A leucine on a long helix of the target, a bacterial protein-glutamate methylesterase, lies within reach of both helices of an 80-residue minibinder. Around it stretches a strip of nonpolar and small side chains, bordered by charged ones.

Target sequence: MKKNSNGNGRSRTRSIGRRPNHDIIVIGTSAGGVEALIELVGGFPPDLPAAVFVVIHLASFQDSTLPQILSRNGALPAAFAVHGETIRTGRIYLAPPDAHLMLQPDHVRVIRGPKENGHRPAVDPLFRTAARAFESRVVGVILTGALDCGTAGLLSVKARGGLAVVQDPNDAFCADMPRSALRHVKVDYVLPLLKIPSQLARLAREPAIQGKGEKMRRPNEQGESNGTPVADLTCPECSGALKETEVNGLLQFNCHVGHVYSEESMLMEQGEATEAALWGAVRALQESENLARRMATRSDASLSARFYEKAEAAKQHWERIRNILLNGEGEDLVEALKPSPPRKQSKPASRRVMVRK

Starting binder: MREEELELLFEELEEMQEVLEKDYRRLRRKLRKFKESKKSGGSEGTREVLKELKKAKEKFKRQVKRLLRMERRIDRIFDE

In silico complex, binder last:
């Protein structure tokens, strides 16, 4: 009998005649995000006086059960947001699959717009629209995740007077998103995951005041939407021409359809394409080796020896390329990319997971 | 006659392998710059890194396609 209280009997009074609290919480996460969200929601008090909105990038596993998982592991009801739904405190709104979650002053919008950084839902549309609609009420939260998704949105939150909370990178399963945020944003709180729910609950009971950096220039919302064309780059999603723009001090690449890419996501896309080309070369050189060996077996002794030498030369070429692909160079292109199916000789778990606190 | 044609085609194939190796080394340098740009997070240089990586990648892909086409030509002669 572990049913959520439906909360139907609770009176919700809006702040009349005074400034609202930090009662709009927007959360972005990806790699390691399911576990992080379970921990986070488990720490929320049942009377949290805030509305919580979540974007998580999920790849292959079905997230249709995520709302039920979060509801079971925390005091607040969680559900996929429904287009046009009224915003209420004490609830968790999840961006549904394949749609952006965006905020208006009194309701949510769920829209299948252009992907941002190759994702739909994406973190930045949630943060950006929350910042526009709610300004200083917003608390933007970046948890564990890959690349730099959410950094641009968190800058928008700060520019409109909201607060920034980032999971301590040393605590994150994947530190990329927290580190990118810390690099570019004047973050108000850097906390281990376990301390984030109590901090959010405290902020939700405090009057909203402009966060640090309140003298920041307003973002150029009409800004350089025309951007500067980039002649040699094409959109990874639609192949259209790209323009580069600068939004809140961050370089972005936009296509005319509206796809948006950060520097990190464009580098990732180029890295994946390069890895595919290198594997293509390995296969082509292996065929060169095979053909030379076939010629050798059909030839007289002296000619045969020359073709075995040609086969060995081809083999050395593809071995060098293959070794780069399999071994990587630190946190380089190969390790940051989704690899091709691993070779049979790979040992899984040759690296230990680091100790967690 | 077929042996002489095959020997000539294998000489061309070997030259194509050497060009591919040169272009692989160029691509590797651009990959190293990509890795360095990713670690430093410098935004000003990223557009140039992306542009150069794309150019090197496309040239490399063209060399792979040329190699495959020659291999198919040799393979047809083997199957005659």
């Amino acid at each position: 009998m572990k049913k959520n209280s439906n909360g139907n009997g609770r009176s919700r009074t809006r702040s009349i005649g005074r400034r609202p609290n930090h009662d709009i919480i927007v959360i972005g996460t990806s790699a390691g995000g399911v576990e992080a969200l379970i921990e986070l929601v488990g720490g929320f008090p049942p009377d949290l006086p805030a509305a919580v909105f979540v974007v998580i990038h999920l790849a292959s596993f079905q997230d249709s059960t995520l709302p039920q998982i979060l509801s079971r592991n925390g005091a607040l009801p969680a559900a996929f947001a429904v287009h046009g739904e009224t915003i209420r405190t004490g609830r968790i709104y999840l961006a549904p699959p394949d749609a952006h979650l965006m905020l208006q002053p009194d309701h949510v919008r769920v829209i299948r717009g252009p992907k941002e950084n190759g994702h739909r839902p994406a973190v930045d549309p949630l943060f950006r629209t929350a910042a526009r609609a709610f300004e200083s009420r917003v608390v933007g939260v970046i948890l564990t995740g890959a690349l730099d998704c959410g950094t641009a949105g968190l800058l928008s939150v700060k520019a409109r007077g909201g607060l920034a909370v980032v999971q301590d990178p040393n605590d994150a399963f994947c530190a990329d998103m927290p580190r990118s945020a810390l690099r570019h944003v004047k973050v108000d709180y850097v906390l281990p995951l376990l301390k984030i729910p109590s901090q959010l609950a405290r902020l939700a009971r405090e009057p909203a005041i402009q966060g640090k950096g309140e003298k920041m220039r307003r973002p150029n919302e009409q800004g350089e939407s025309n951007g500067t064309p980039v002649a040699d780059l094409t959109c990874p999603e639609c192949s259209g021409a790209l323009k580069e723009t600068e939004v809140n001090g961050l370089l972005q690449f936009n296509c005319h359809v509206g796809h948006v890419y950060s520097e990190e996501s464009m580098l990732m896309e180029q890295g994946e394409a390069t890895e595919a080309a290198l594997w293509g070369a390995v296969r082509a050189l292996q065929e060169s080796e095979n053909l030379a060996r076939r010629m050798a077996t059909r030839s007289d002794a002296s000619l045969s020896a020359r073709f075995y030498e040609k086969a060995e030369a081809a083999k050395q070429h593809w071995e060098r390329i293959r070794n780069i692909l399999l071994n990587g160079e630190g946190e380089d292109l190969v390790e940051a990319l989704k690899p091709s199916p691993p070779r049979k000789q790979s040992k899984p778990a040759s690296r230990r997971v680091m100790v967690r606190k | 006659m077929r042996e002489e044609e095959l020997e000539l085609l294998f000489e061309e194939l070997e030259e194509m392998q050497e060009v591919l190796e040169k272009d692989y080394r160029r691509l590797r340098r651009k990959l190293r710059k990509f890795k360095e740009s990713k670690k430093s997070g410098g935004s000003e240089g990223t557009r140039e890194v992306l542009k150069e990586l794309k150019k090197a990648k496309e040239k490399f892909k063209r060399q792979v396609k040329r190699l495959l086409r020659m291999e198919r030509r040799i393979d047809r002669i083997f199957d005659e």

That leucine is L291. Every target residue named here is numbered above 200, and positions up to 80 belong to the binder. Nothing has been measured: both the structures and the effects on binding are computed predictions. Each round mutates the baseline, meaning the best design so far.

## Round 1: E21→I

On the binder's first helix, E21 rests against the target's H317, hydrogen-bonds to it and forms a salt bridge with R320. Binding to the target under E21→I is predicted to improve, and this design becomes the baseline.

I21 gives up the polar bonds but keeps H317 and reaches I321. Exposed salt bridges compete with water and often contribute little, so covering a nonpolar side chain is probably the better bargain.

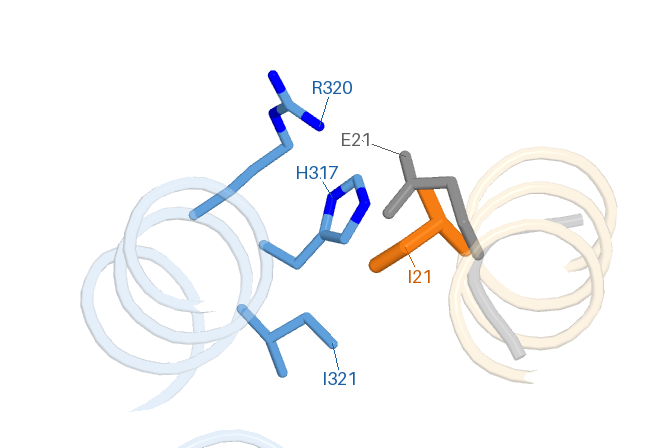
E21→I beside target H317, R320 and I321, with the old side chain gray, the new one orange and target residues blue. The close-ups each come from a single predicted structure, whose polar contacts are dashed; some don't hold up in repeat predictions, and the text doesn't count them.

## Round 2: Y24→F/K39→Y/K54→Q

Y24 sits among the target's L278, I321 and I324. K39, in the binder's loop, grazes S340, while K54 on the second helix hydrogen-bonds to the backbone of D232. The model's output for the trio is improved binding, and all three mutations join the baseline.

F24 keeps its neighbors and adds L325, Q54 meets L233 and hydrogen-bonds to T234 and Q270, and Y39 finds no lasting partner. Removing a hydroxyl from a greasy patch may help, as may the new hydrogen bonds, but their shares cannot be separated.

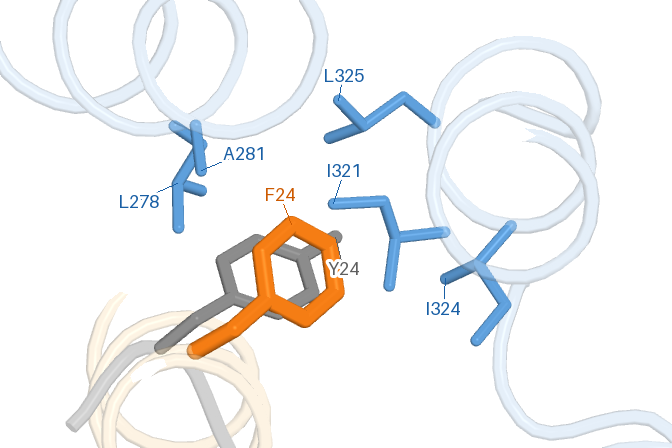
Y24→F among target L278, A281, I321, I324 and L325.

## Round 3: V64→I

V64 lies over G280 and A281, a flat stretch of the target helix. Grafting V64→I onto the baseline leaves its predicted grip unchanged, so valine stays.

Isoleucine covers the same residues, and its extra methyl group apparently finds nothing new to bury.

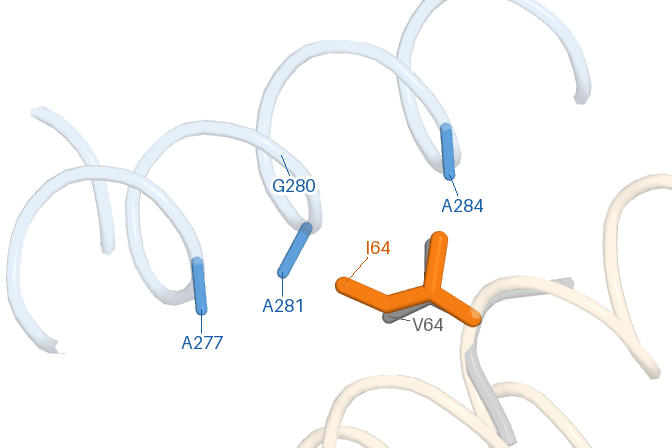
V64→I facing target A277, G280, A281 and A284.

## Round 4: L53→A

L53 leans on the target's Q270 and T274. As a variant of the baseline, L53→A is predicted to be a weaker binder, and it is dropped.

Alanine makes no consistent contact. Even polar residues offer carbon surface to pack against, and the short side chain probably leaves that surface uncovered.

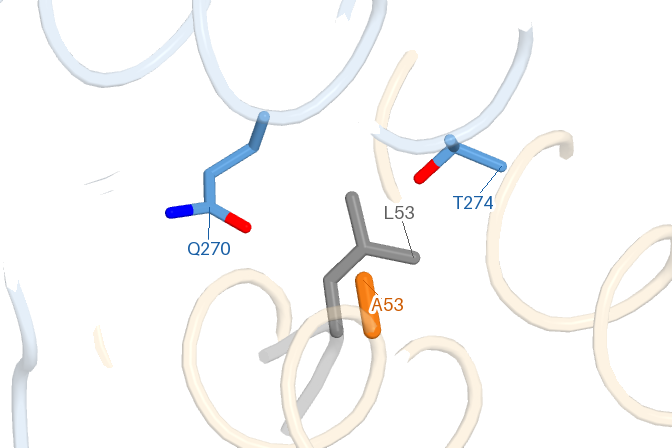
L53→A opposite target Q270 and T274.

## Round 5: L68→R

L68 touches the target's A284. Modelled binding under L68→R is preserved, and the baseline stands.

Arginine also touches A284, presumably through its hydrocarbon stem, but gains no salt bridge. The position seems open enough to accommodate a charge.

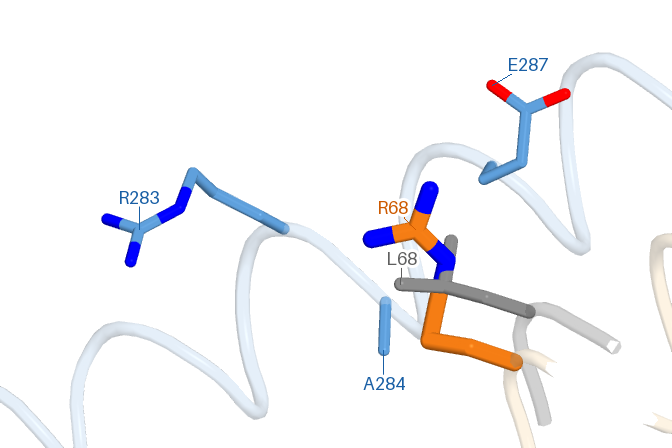
L68→R near target R283, A284 and E287.

## Round 6: R32→F

R32 has no stable partner on the target. For R32→F the model returns unaltered binding, and the mutation is not kept.

The ring only brushes E329. A hydrophobic side chain likely earns nothing without a matching surface to cover.

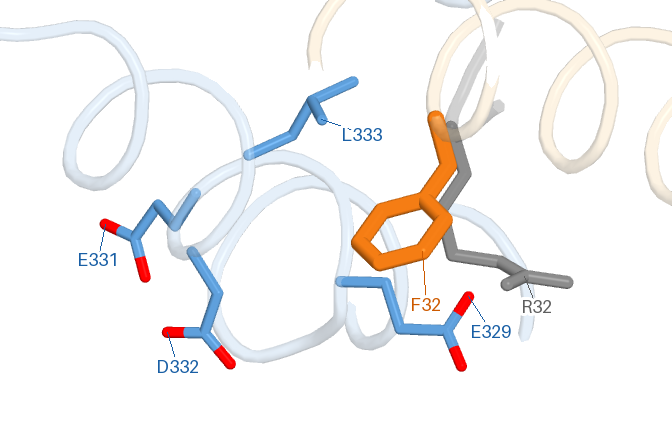
R32→F with target E329, E331, D332 and L333.

## Round 7: E18→L/R28→Y/T46→Q

E18 skims the target's H317. R28 lies against L278 and I324, hydrogen-bonds to the I324 backbone and pairs with E331. T46 hydrogen-bonds to E263 and touches L267. Adding these mutations to the baseline leaves its computed grip about the same, and none is carried forward.

L18 still only skims H317, Y28 keeps the nonpolar contacts and meets E329, and Q46 just grazes L267. The lost polar bonds may be dispensable, or a new salt bridge from binder R29 to E329 may offset them.

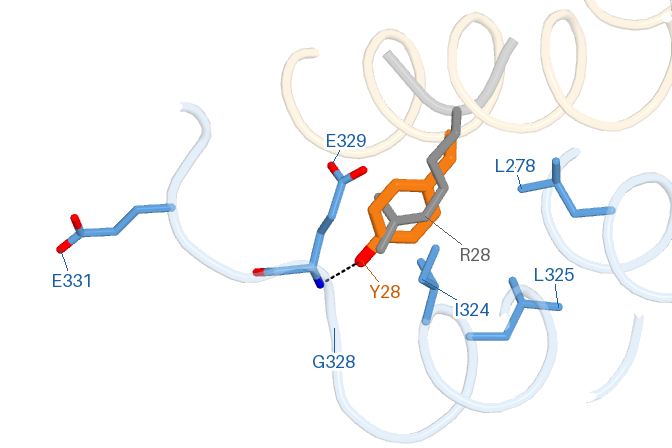
R28→Y beside target L278, I324, E329 and E331.

## Round 8: I21→N/L50→Y/K51→M

I21 covers the target's H317 and I321. L50 nestles among L233, F253, M266, L267 and Q270, while K51 lightly touches V230, A231 and L233. This variant is predicted to be a far weaker binder than the baseline, and it is discarded.

The binder shifts on the target. Y50 retains only L267, N21 loses I321 while hydrogen-bonding to R320, and M51 settles against V230 and L233. Tyrosine plausibly fits the leucine's pocket poorly, and asparagine gives up the packing gained in round 1, but no single mutation can be assigned the blame.

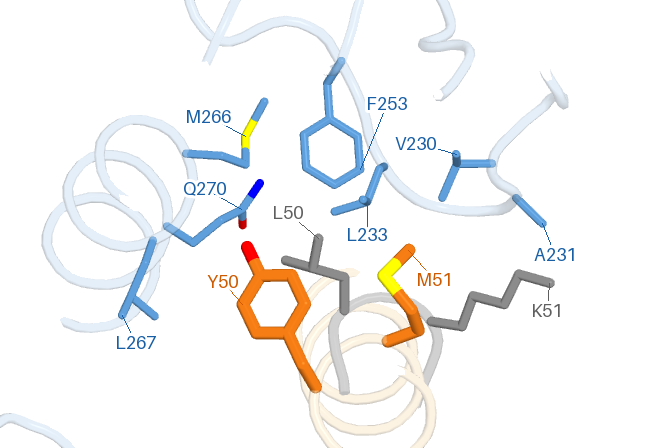
L50→Y/K51→M with target V230, L233, F253, M266, L267 and Q270.

## Round 9: E7→L

E7 contacts the target's L303 and forms a salt bridge with R306. Binding under E7→L is expected to be preserved, so the baseline keeps its glutamate.

Leucine lies against L303, R306 and F307, and the binder's E11 takes over the pairing with R306. The exchange appears roughly even.

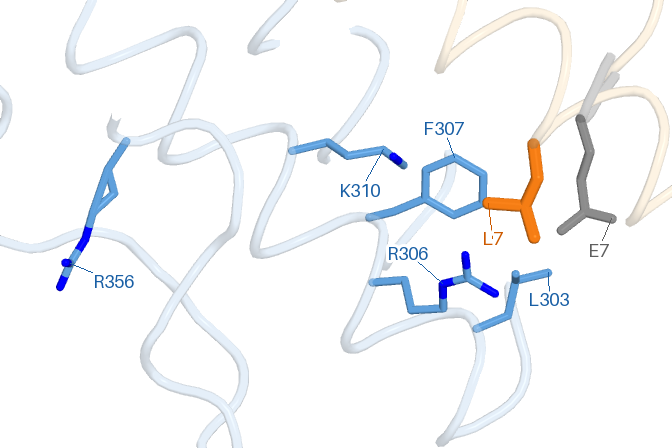
E7→L near target L303, R306, F307 and K310.

## Round 10: E18→Q/L53→Y/F78→L

E18 is at the fringe of the target's H317, L53 rests on Q270 and T274, and F78 lies across R294, M295 and R298. The model's output here is impaired binding, and the set is rejected.

Q18 remains peripheral. Y53 hydrogen-bonds to T274 and the Q270 backbone, while L78 loses M295 and bonds to R298 through its own backbone. Poorer nonpolar packing at 53 or 78 could explain the decline, which the added hydrogen bonds do not prevent.

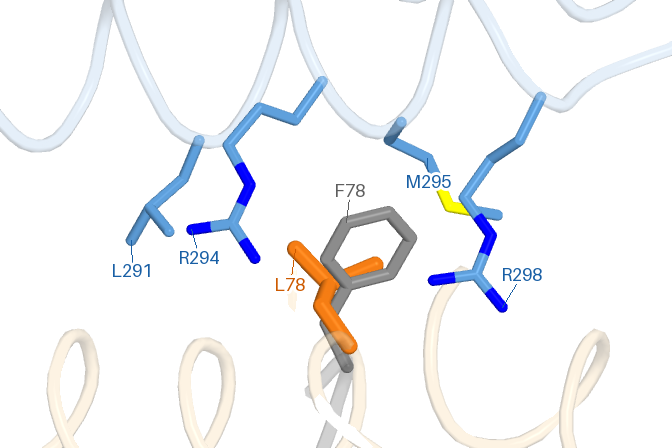
F78→L with target L291, R294, M295 and R298, the old binder overlaid on the new pose.

## Round 11: R47→T

R47 touches the target's V230 and forms a salt bridge with E244. Grafting R47→T onto the baseline leaves its modelled grip unchanged, and arginine remains.

Threonine hydrogen-bonds to E244, which suggests that a small polar partner serves as well as a positive charge here.

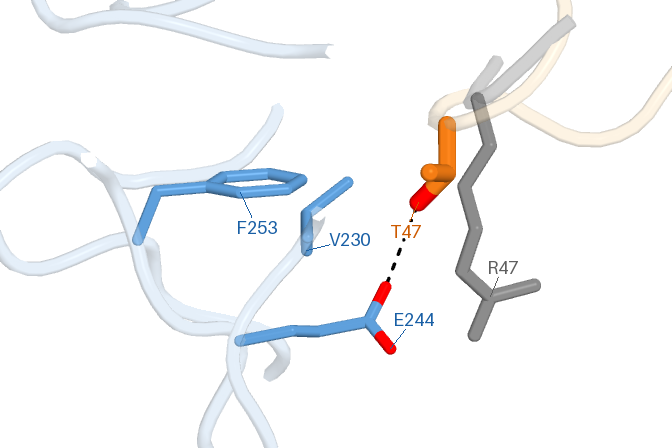
R47→T beside target V230, E244 and F253.

## Round 12: E14→Y/L27→E/D75→E

E14 pairs with the target's K310, L27 presses against T274 and L278, and D75 touches L291 while pairing with R294. As a variant of the baseline, this is a far weaker binder in the prediction, and it is set aside.

The binder's placement changes. Y14 leaves K310 for A313 and E27 loses steady contact, whereas E75 keeps the aspartate's partners. A charge facing nonpolar L278 is a likely culprit, as is the loss at position 14, though neither is tested alone.

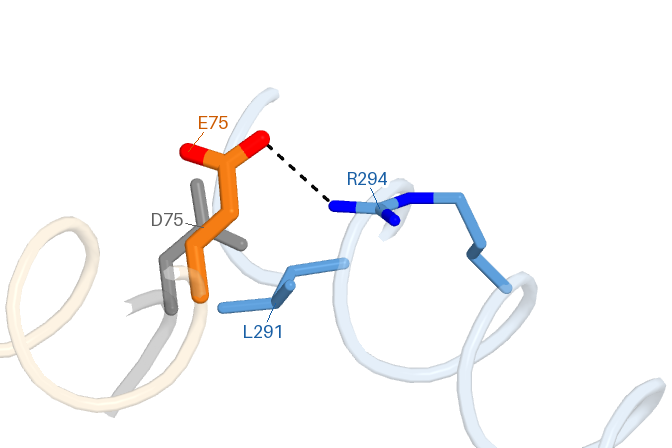
D75→E next to target L291 and R294.

## Round 13: L20→I

L20 sits against the target's A281 and L285. Predicted binding under L20→I is preserved, and the baseline is retained.

Isoleucine hardly reaches A281 and no longer meets L285. The contacts do not explain why this costs so little.

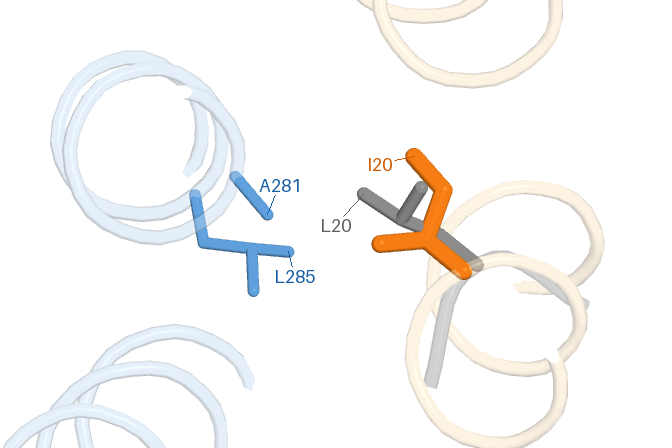
L20→I opposite target A281 and L285.

## Round 14: E3→D/F10→Y/E71→R

E3 touches the target's L303, close to the similarly charged D300. F10 is surrounded by L291, A292, M295, F307 and K310. E71 lies along E287 and L291 and hydrogen-bonds to S288. The model reports unaltered binding, so these mutations are not adopted.

D3 keeps L303 without crowding D300. Y10 loses M295 but hydrogen-bonds to the S288 backbone. R71 trades its S288 bonds for a salt bridge with E287, while approaching the positive R294. Gains and losses may cancel.

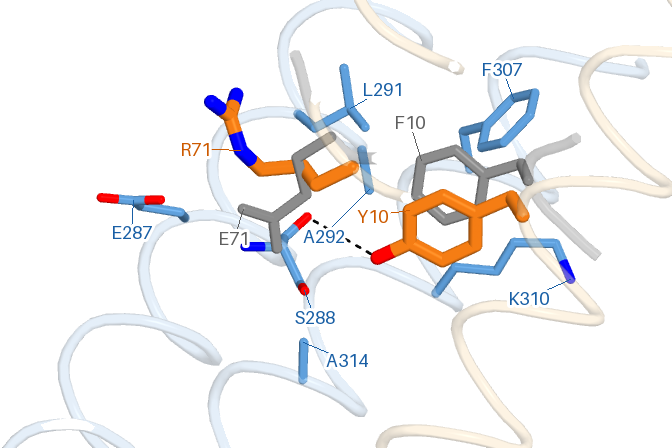
F10→Y/E71→R among target E287, S288, L291, A292, F307 and K310.

## What the target asks of a binder

The best design is the one from round 2. It carries E21→I/Y24→F/K39→Y/K54→Q and is predicted to bind far better than the start, with a confidently modelled interface.

Final binder: MREEELELLFEELEEMQEVLIKDFRRLRRKLRKFKESKYSGGSEGTREVLKELQKAKEKFKRQVKRLLRMERRIDRIFDE

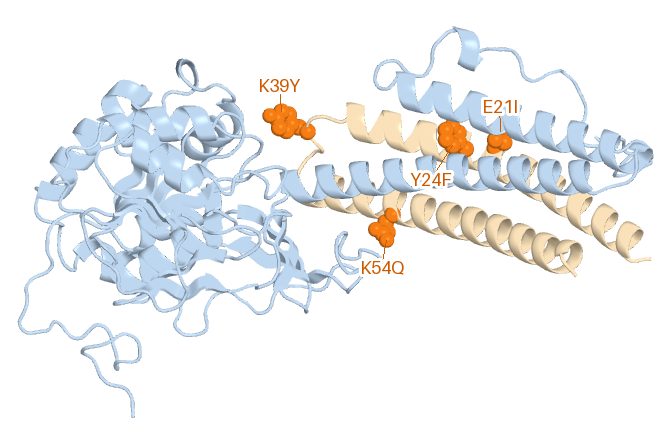
The final complex, with the target pale blue, the binder pale orange and side chains that differ from the start as orange spheres.

The predictions favor well-fitted nonpolar side chains along both binder helices. The clearest evidence is for isoleucine at 21, against the target's H317 and I321, and leucine at 53, against Q270 and T274. Combined mutations suggest, less directly, phenylalanine at 24 and leucine at 27 around L278, leucine at 50 in the pocket by F253, and phenylalanine at 78 over M295. An aromatic ring at 10 sits against L291 and F307, although no variant removes it.

Among polar positions, the favored design has glutamine at 54 for T234 and Q270, and acids at 14 and 75 facing K310 and R294, none of them tested in isolation. Positions 7, 20, 32, 47, 64 and 68 accept the single mutations tried without predicted benefit.

The predictions argue against shrinking 53 to alanine and, more tentatively, against tyrosine at 50 or 53, a polar residue at 21 or a charge at 27. On this surface they favor keeping snug packing over trading it for extra hydrogen bonds.